# Designing a nanobody against NblA

Our target is NblA, a small cyanobacterial protein involved in breaking down the light-harvesting phycobilisome. The site is mostly helical, a mix of hydrophobic and polar side chains, and our binder is a nanobody, numbered sequentially along its chain.

Target sequence: MHMVLIRDIAHNAITTGSLSLANEQKLRLMLKQKYEQEDLEAFMNLQQAVILGKVKQQSRQIAS

Starting nanobody: QVQLVESGGGLVQTGDSLRLSCAASGRTGSVYAMGWFRQAPGKERELVAAIVILLGDTYYADFAKGRFTISRDNAKNMLYLRMSSLKPEDTAVYYCAASKSVKQRLTPESADYWGQGTQVTVSS

Folding the sequences together gives this model.
Amino acid sequence: MHMVLIRDIAHNAITTGSLSLANEQKLRLMLKQKYEQEDLEAFMNLQQAVILGKVKQQSRQIAS
Amino acid sequence: QVQLVESGGGLVQTGDSLRLSCAASGRTGSVYAMGWFRQAPGKERELVAAIVILLGDTYYADFAKGRFTISRDNAKNMLYLRMSSLKPEDTAVYYCAASKSVKQRLTPESADYWGQGTQVTVSS
């Protein structure tokens, strides 16, 4: 069941200020599948939020 | 809408290291991947390394593996290529490139934005 969309992951990460390793991997897999334009827009919004420092990526906090 | 400016090229000796920088400006929020290409005289432009901006995945041409490292500083909007153990065959113009395409790998044909290039010359 659990039909999670790219937009759901993106919106949750923006809202909480955090993108987990697990959700990063889900995004990676979902981008290889069919998705709607709204999902791509949400993905790019998430990317912008990370660049601006509004969302912390769990994967990059350990490396810095 | 995206401007890319390379720097850090120059003349170095075999075995030296060199770091190239690429400053990105403009509407960079739509860029999915960035990378470095190089072109030696009489040869076609070829991928050196690429990075997916959000997801951080990197990949390298075979000749670059183990010697070159691509990285990105999100706060400064900078892309880097650290080159070590340089050889005369690394002599080329190096280009920064960016792509908005999620579906295609970064290639000379898929890149949407290009810098002007910076010359790297490795002498024996």

Every structure here, and every gain, loss or tie, is an estimate from computation, with nothing measured.

At the start, the binder's CDR2 places L54 and L55 against target F43, while binder D57 forms a salt bridge with target R28. The CDR1 backbone hydrogen-bonds to target Q47, and CDR3 touches target L40. Each trial is compared with the working design, the best so far.

## CDR2 and its neighbors

Trial 1 changes L to Y at position 55, which is predicted to destabilize the complex. The tyrosine keeps target R28 and F43 and reaches E24, but the backbone hydrogen bond to R28 goes. Next door, binder L54 loses target L46 and its bond to Q47. New CDR3 contacts with target Q33 and Y35 apparently do not compensate.

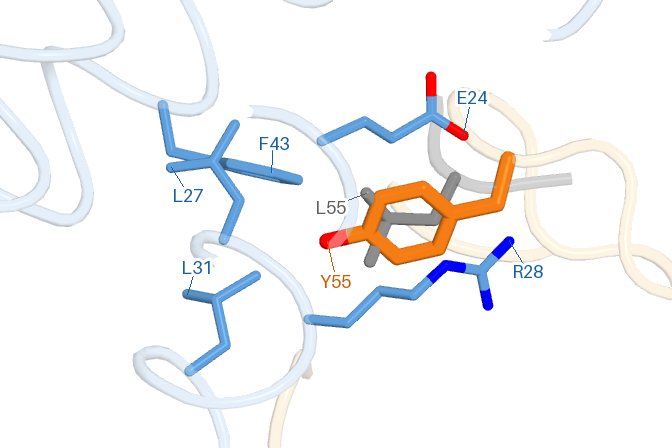
L to Y at position 55 near target E24, R28 and F43, with the old side chain gray, the new one orange and the target's residues blue. In every panel, a dashed line is a polar contact in that particular model; the text goes by what most predictions agree on, which may be fewer bonds.

In trial 2, L to Y at position 54 scores far below the working design. The leucine lies among target F43, L46, Q47 and V50, and its backbone bonds to Q47, Q57 and R60. With tyrosine, the binder cannot be reliably placed. A hydroxyl may be hard to accommodate in this largely hydrophobic spot.

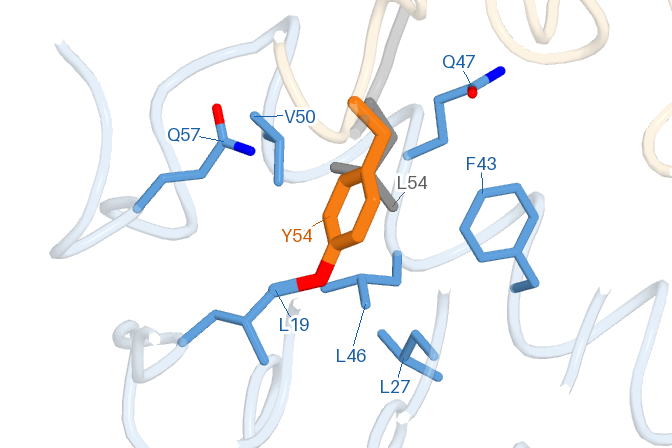
L to Y at position 54, with target F43, L46, Q47 and V50.

Trial 3, D to N at position 57, is computed to be strongly unfavorable. Aspartate pairs with target R28, whereas asparagine hardly reaches it, and binder L55 picks up target L27. Since the two side chains are nearly the same size, the missing negative charge is the likely cause.

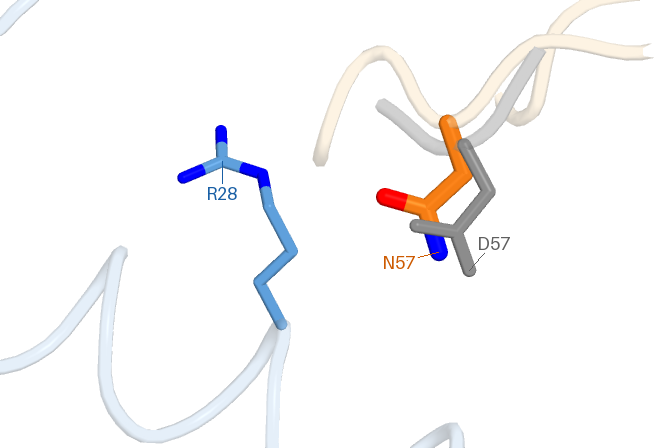
D to N at position 57 beside target R28, with the old binder laid onto the new pose.

Trial 4 combines L to Y at position 54, L to V at position 55 and V to I at position 102, and scores far lower. No dependable binding mode emerges to compare with the leucines' hold on target F43 or the valine's on L40. Tyrosine at 54 does this alone, so we learn little about the other edits.

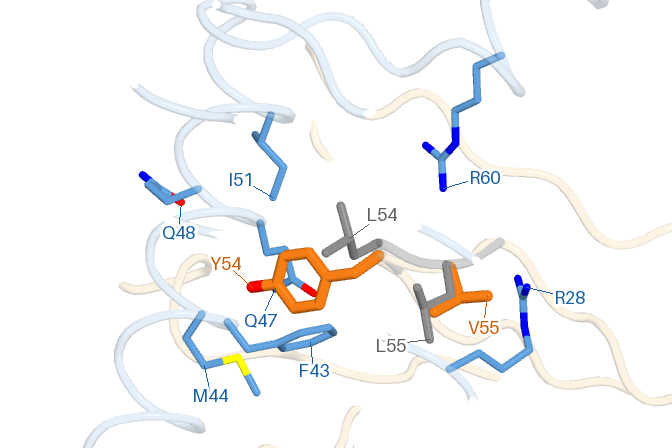
L to Y at 54 and L to V at 55, laid onto the earlier pose near target R28, F43 and Q47.

For trial 5 we move to CDR1, where Y to I at position 32 is predicted to destabilize the complex severely. Isoleucine keeps the tyrosine's partners, target F43 and M44, and adds L40. Elsewhere, though, binder G29 loses its bond to target Q47, and binder V102 loses target L40. Perhaps the flat ring helps position the surrounding loops.

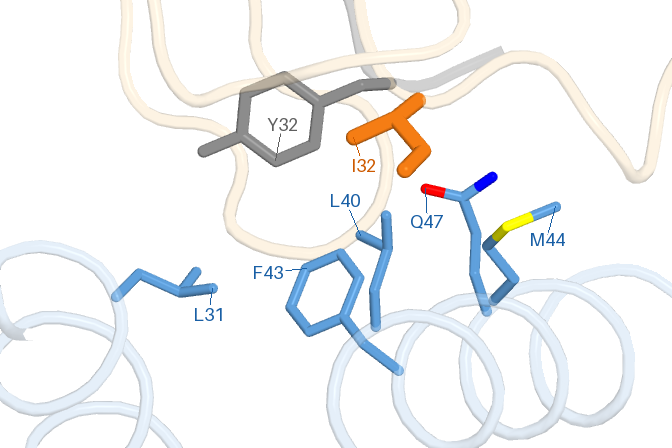
Y to I at position 32, with target L40, F43 and M44.

Trial 6 brings L to K at position 55, G to T at position 56 and K to T at position 103. Together they are computed to be highly unfavorable, and the binder's placement becomes uncertain. Lysine would put a positive charge near target R28, and threonine would restrict a glycine backbone near target R60. Position 103 only grazes target Y35 beforehand, but we cannot apportion the blame.

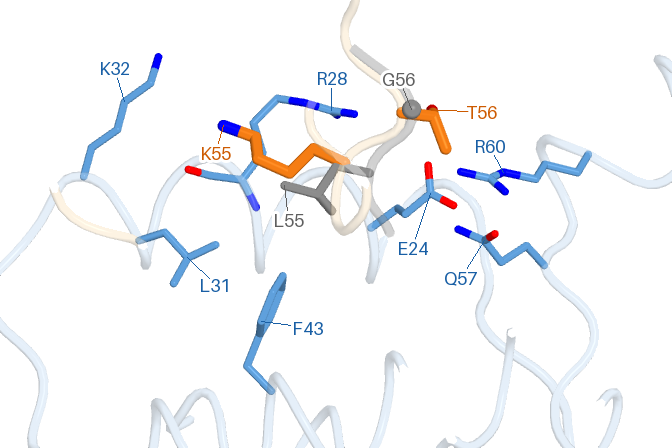
L to K at 55 and G to T at 56, laid onto the earlier pose near target R28, F43 and R60.

Trial 7, L to F at position 55, is predicted to stabilize the complex, and it becomes the working design. The ring keeps target R28 and F43, preserves the backbone bond to R28, and extends to E24, L27 and L31. Binder K103 gains target Q33 and Y35, while binder Y32, L54 and D57 each give up some packing.

Compare this with tyrosine, which differs only by a hydroxyl and does not engage target L27 or L31. The inference is that this patch suits a large, fully nonpolar ring.

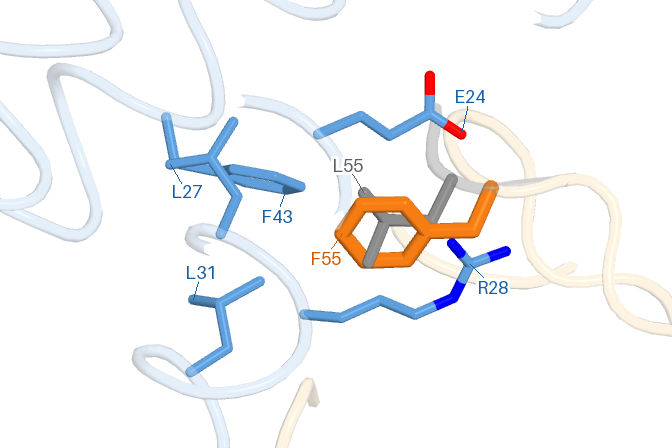
L to F at position 55, with target E24, L27, R28, L31 and F43.

## Where CDR1 and CDR2 meet the target helices

Trial 8 makes G to R at position 29, A to S at position 33 and L to F at position 54. It scores above the working design, and all three edits are carried forward. Binder R29 retains the backbone bond to target Q47, adds a hydrogen bond to N45 and rests against Q48. Binder F54 trades target V50 for L19, L27 and L46, reaching further across the hydrophobic surface.

Binder S33 has no lasting target contact, and binder F55 loses its backbone bond to target R28. The arginine and the new ring are both plausible contributors, but neither is tested alone.

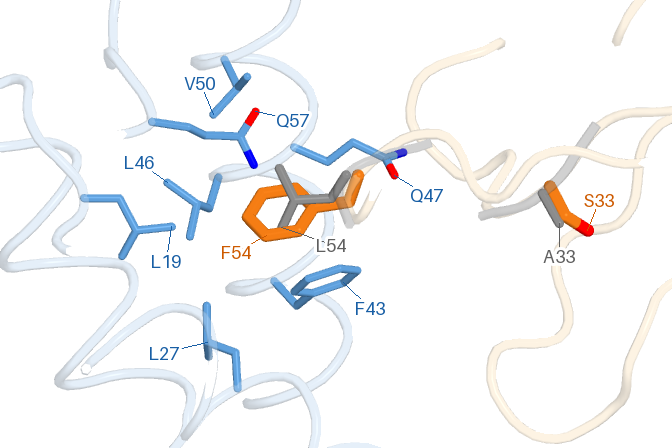
L to F at 54 and A to S at 33, with target L19, L27, F43 and L46.

Trial 9 tries S to R at position 30, Y to F at position 32 and K to R at position 103. The set is computed to be about neutral and is not kept. Binder R30 gains a salt bridge with target E41, and binder F32 adds target M44 to F43. Binder R103 keeps the lysine's bonds to the backbone of target L31 and Q33 but loses Y35. These effects may cancel, or each may be small.

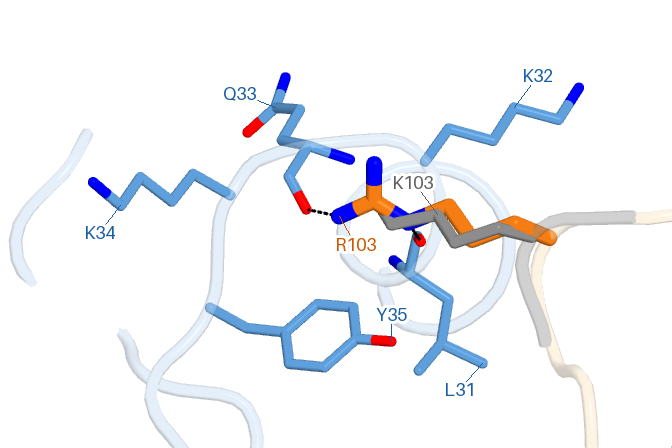
K to R at position 103, with target L31, Q33 and Y35.

In trial 10, I to T at position 53, F to P at position 55 and G to H at position 56 are predicted to destabilize the complex greatly. The modelling cannot settle on an arrangement. The edits shrink a side chain lying against target Q47 and remove the ring covering target L27 and L31. Adding proline and replacing glycine could also reshape CDR2.

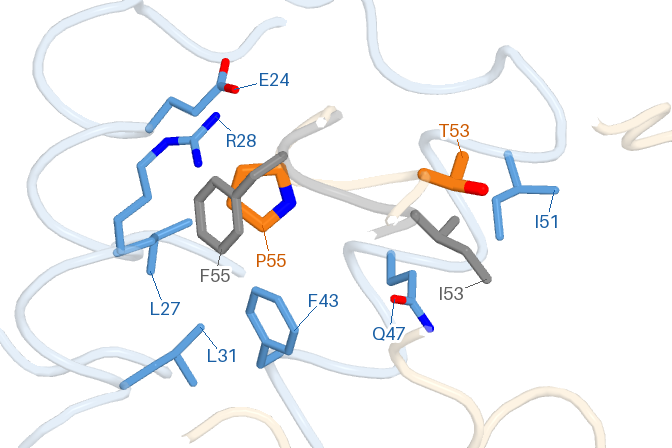
F to P at 55 and I to T at 53, with target L27, L31, F43 and Q47.

Trial 11 takes V to N at position 31, I to Q at position 53 and F to V at position 54. It scores far below the working design, again without a trustworthy placement. All three original residues contact target Q47. Valine probably cannot span the surface the ring covers, though the two polar substitutions may matter as well.

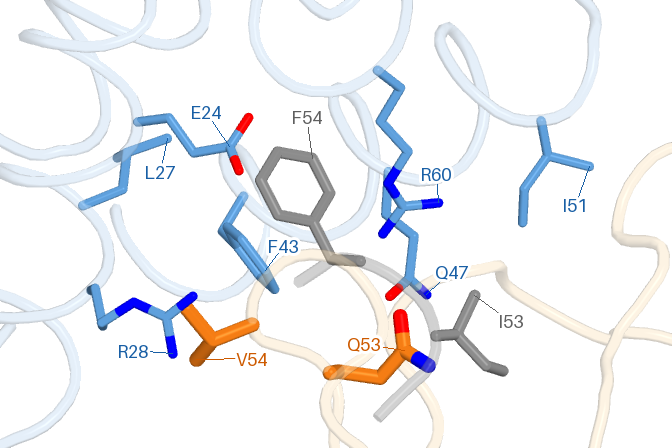
F to V at 54 and I to Q at 53, laid onto the earlier pose near target L27, F43 and Q47.

Trial 12 is a single edit, F to R at position 54, and is computed to be very unfavorable. The binder's position on the target becomes unclear. Arginine would bring a charge among target L19, L27, F43 and L46, which presumably want a nonpolar partner, as the tyrosine result also suggests.

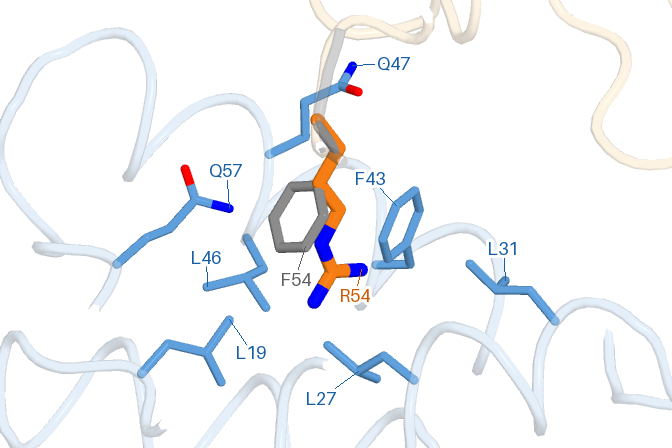
F to R at position 54, laid onto the earlier pose near target L19, L27, F43 and L46.

## The CDR1 rim and the patch around target R28

With trial 13, S to N at position 30 scores about level with the working design, which stays as it is. Both side chains only brush target M44, so this position seems to contribute little.

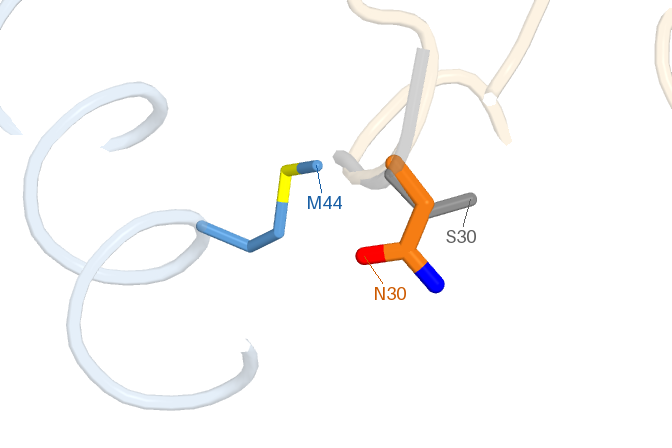
S to N at position 30, beside target M44.

Trial 14 joins R to Y at position 29, S to L at position 30 and D to W at position 57, and is predicted to destabilize the complex. Binder Y29 keeps target Q47 and Q48 but loses the bond to N45, while binder L30 remains peripheral. Binder W57 lies against target R28 with no salt bridge. Either lost polar interaction could explain the decline.

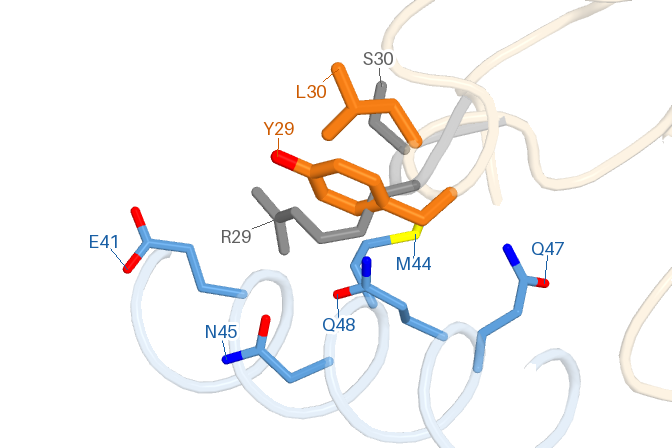
R to Y at 29 and S to L at 30, with target M44, N45, Q47 and Q48.

Trial 15 has R to F at position 29 and F to L at both positions 54 and 55. The result is computed to be strongly unfavorable. Binder F29 cannot hydrogen-bond to target N45. The leucines recover some earlier contacts but give up target L19, E24, L27 and L31, and binder V102 loses target Y35. This fits the idea that the CDR2 rings supply valuable coverage, although position 29 changes too.

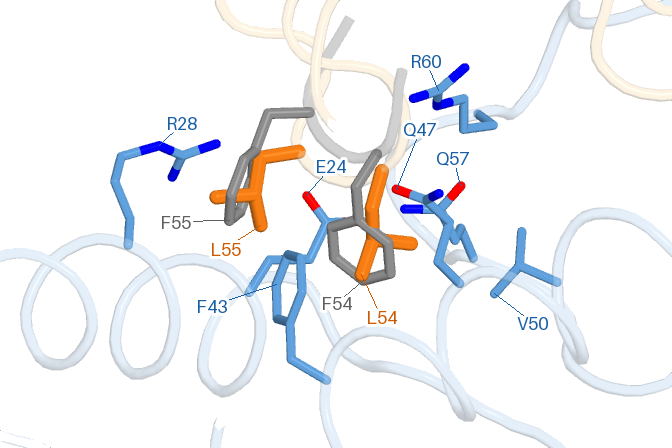
F to L at 54 and 55, with target E24, R28, F43 and V50.

Trial 16 makes S to N at position 30, V to A at position 31 and F to D at position 55, and scores far lower. Binder D55 forms a salt bridge with target R28, but it sits near the like charge of E24 and abandons L27, L31 and F43. Binder A31 keeps its backbone bond to target Q47, while binder R29 loses its bonds to target N45 and Q47. The edit at 30 is neutral alone, so aspartate is the leading suspect, with alanine not excluded.

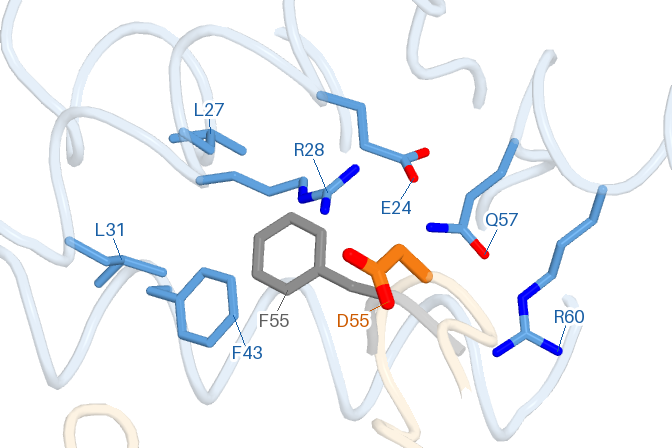
F to D at position 55, with target E24, L27, R28, L31 and F43.

## The whole interface

The best design overall comes from trial 8. It carries R29, S33, F54 and F55, scores far above the starting nanobody, and has a confidently predicted interface.

Final nanobody: QVQLVESGGGLVQTGDSLRLSCAASGRTRSVYSMGWFRQAPGKERELVAAIVIFFGDTYYADFAKGRFTISRDNAKNMLYLRMSSLKPEDTAVYYCAASKSVKQRLTPESADYWGQGTQVTVSS

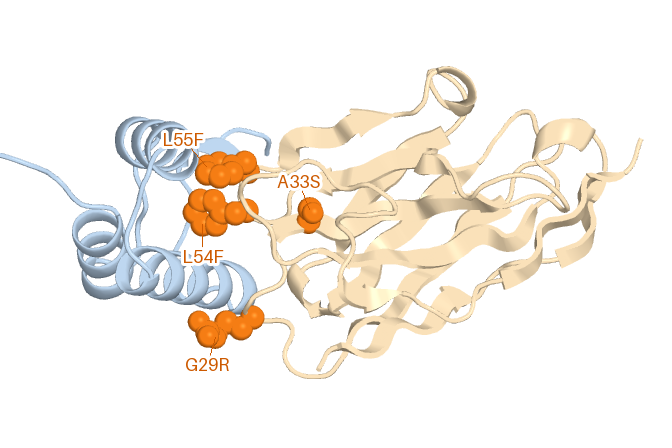
The final complex, with the target pale blue, the binder pale orange and the side chains that differ from the start as orange spheres.

So what does NblA want from a binder? The predictions favor large nonpolar side chains at binder positions 54 and 55, covering target L19, L27, L31, F43 and L46. Phenylalanine appears in the best design at both, with the direct evidence at 55. They also favor aspartate at 57 opposite target R28, and an aromatic ring at 32 against target F43.

Arginine at 29, reaching target N45, looks useful, though it is never isolated. The favored design also keeps backbone bonds from CDR1 and CDR2 to target Q47, Q57 and R60, and CDR3 contacts around target Y35. Position 30 appears tolerant.

The predictions argue against tyrosine or charged residues at 54 and 55, and against neutralizing 57. Variants that put smaller side chains at 54 or 55, or replace G56, also fare poorly, though always alongside other edits.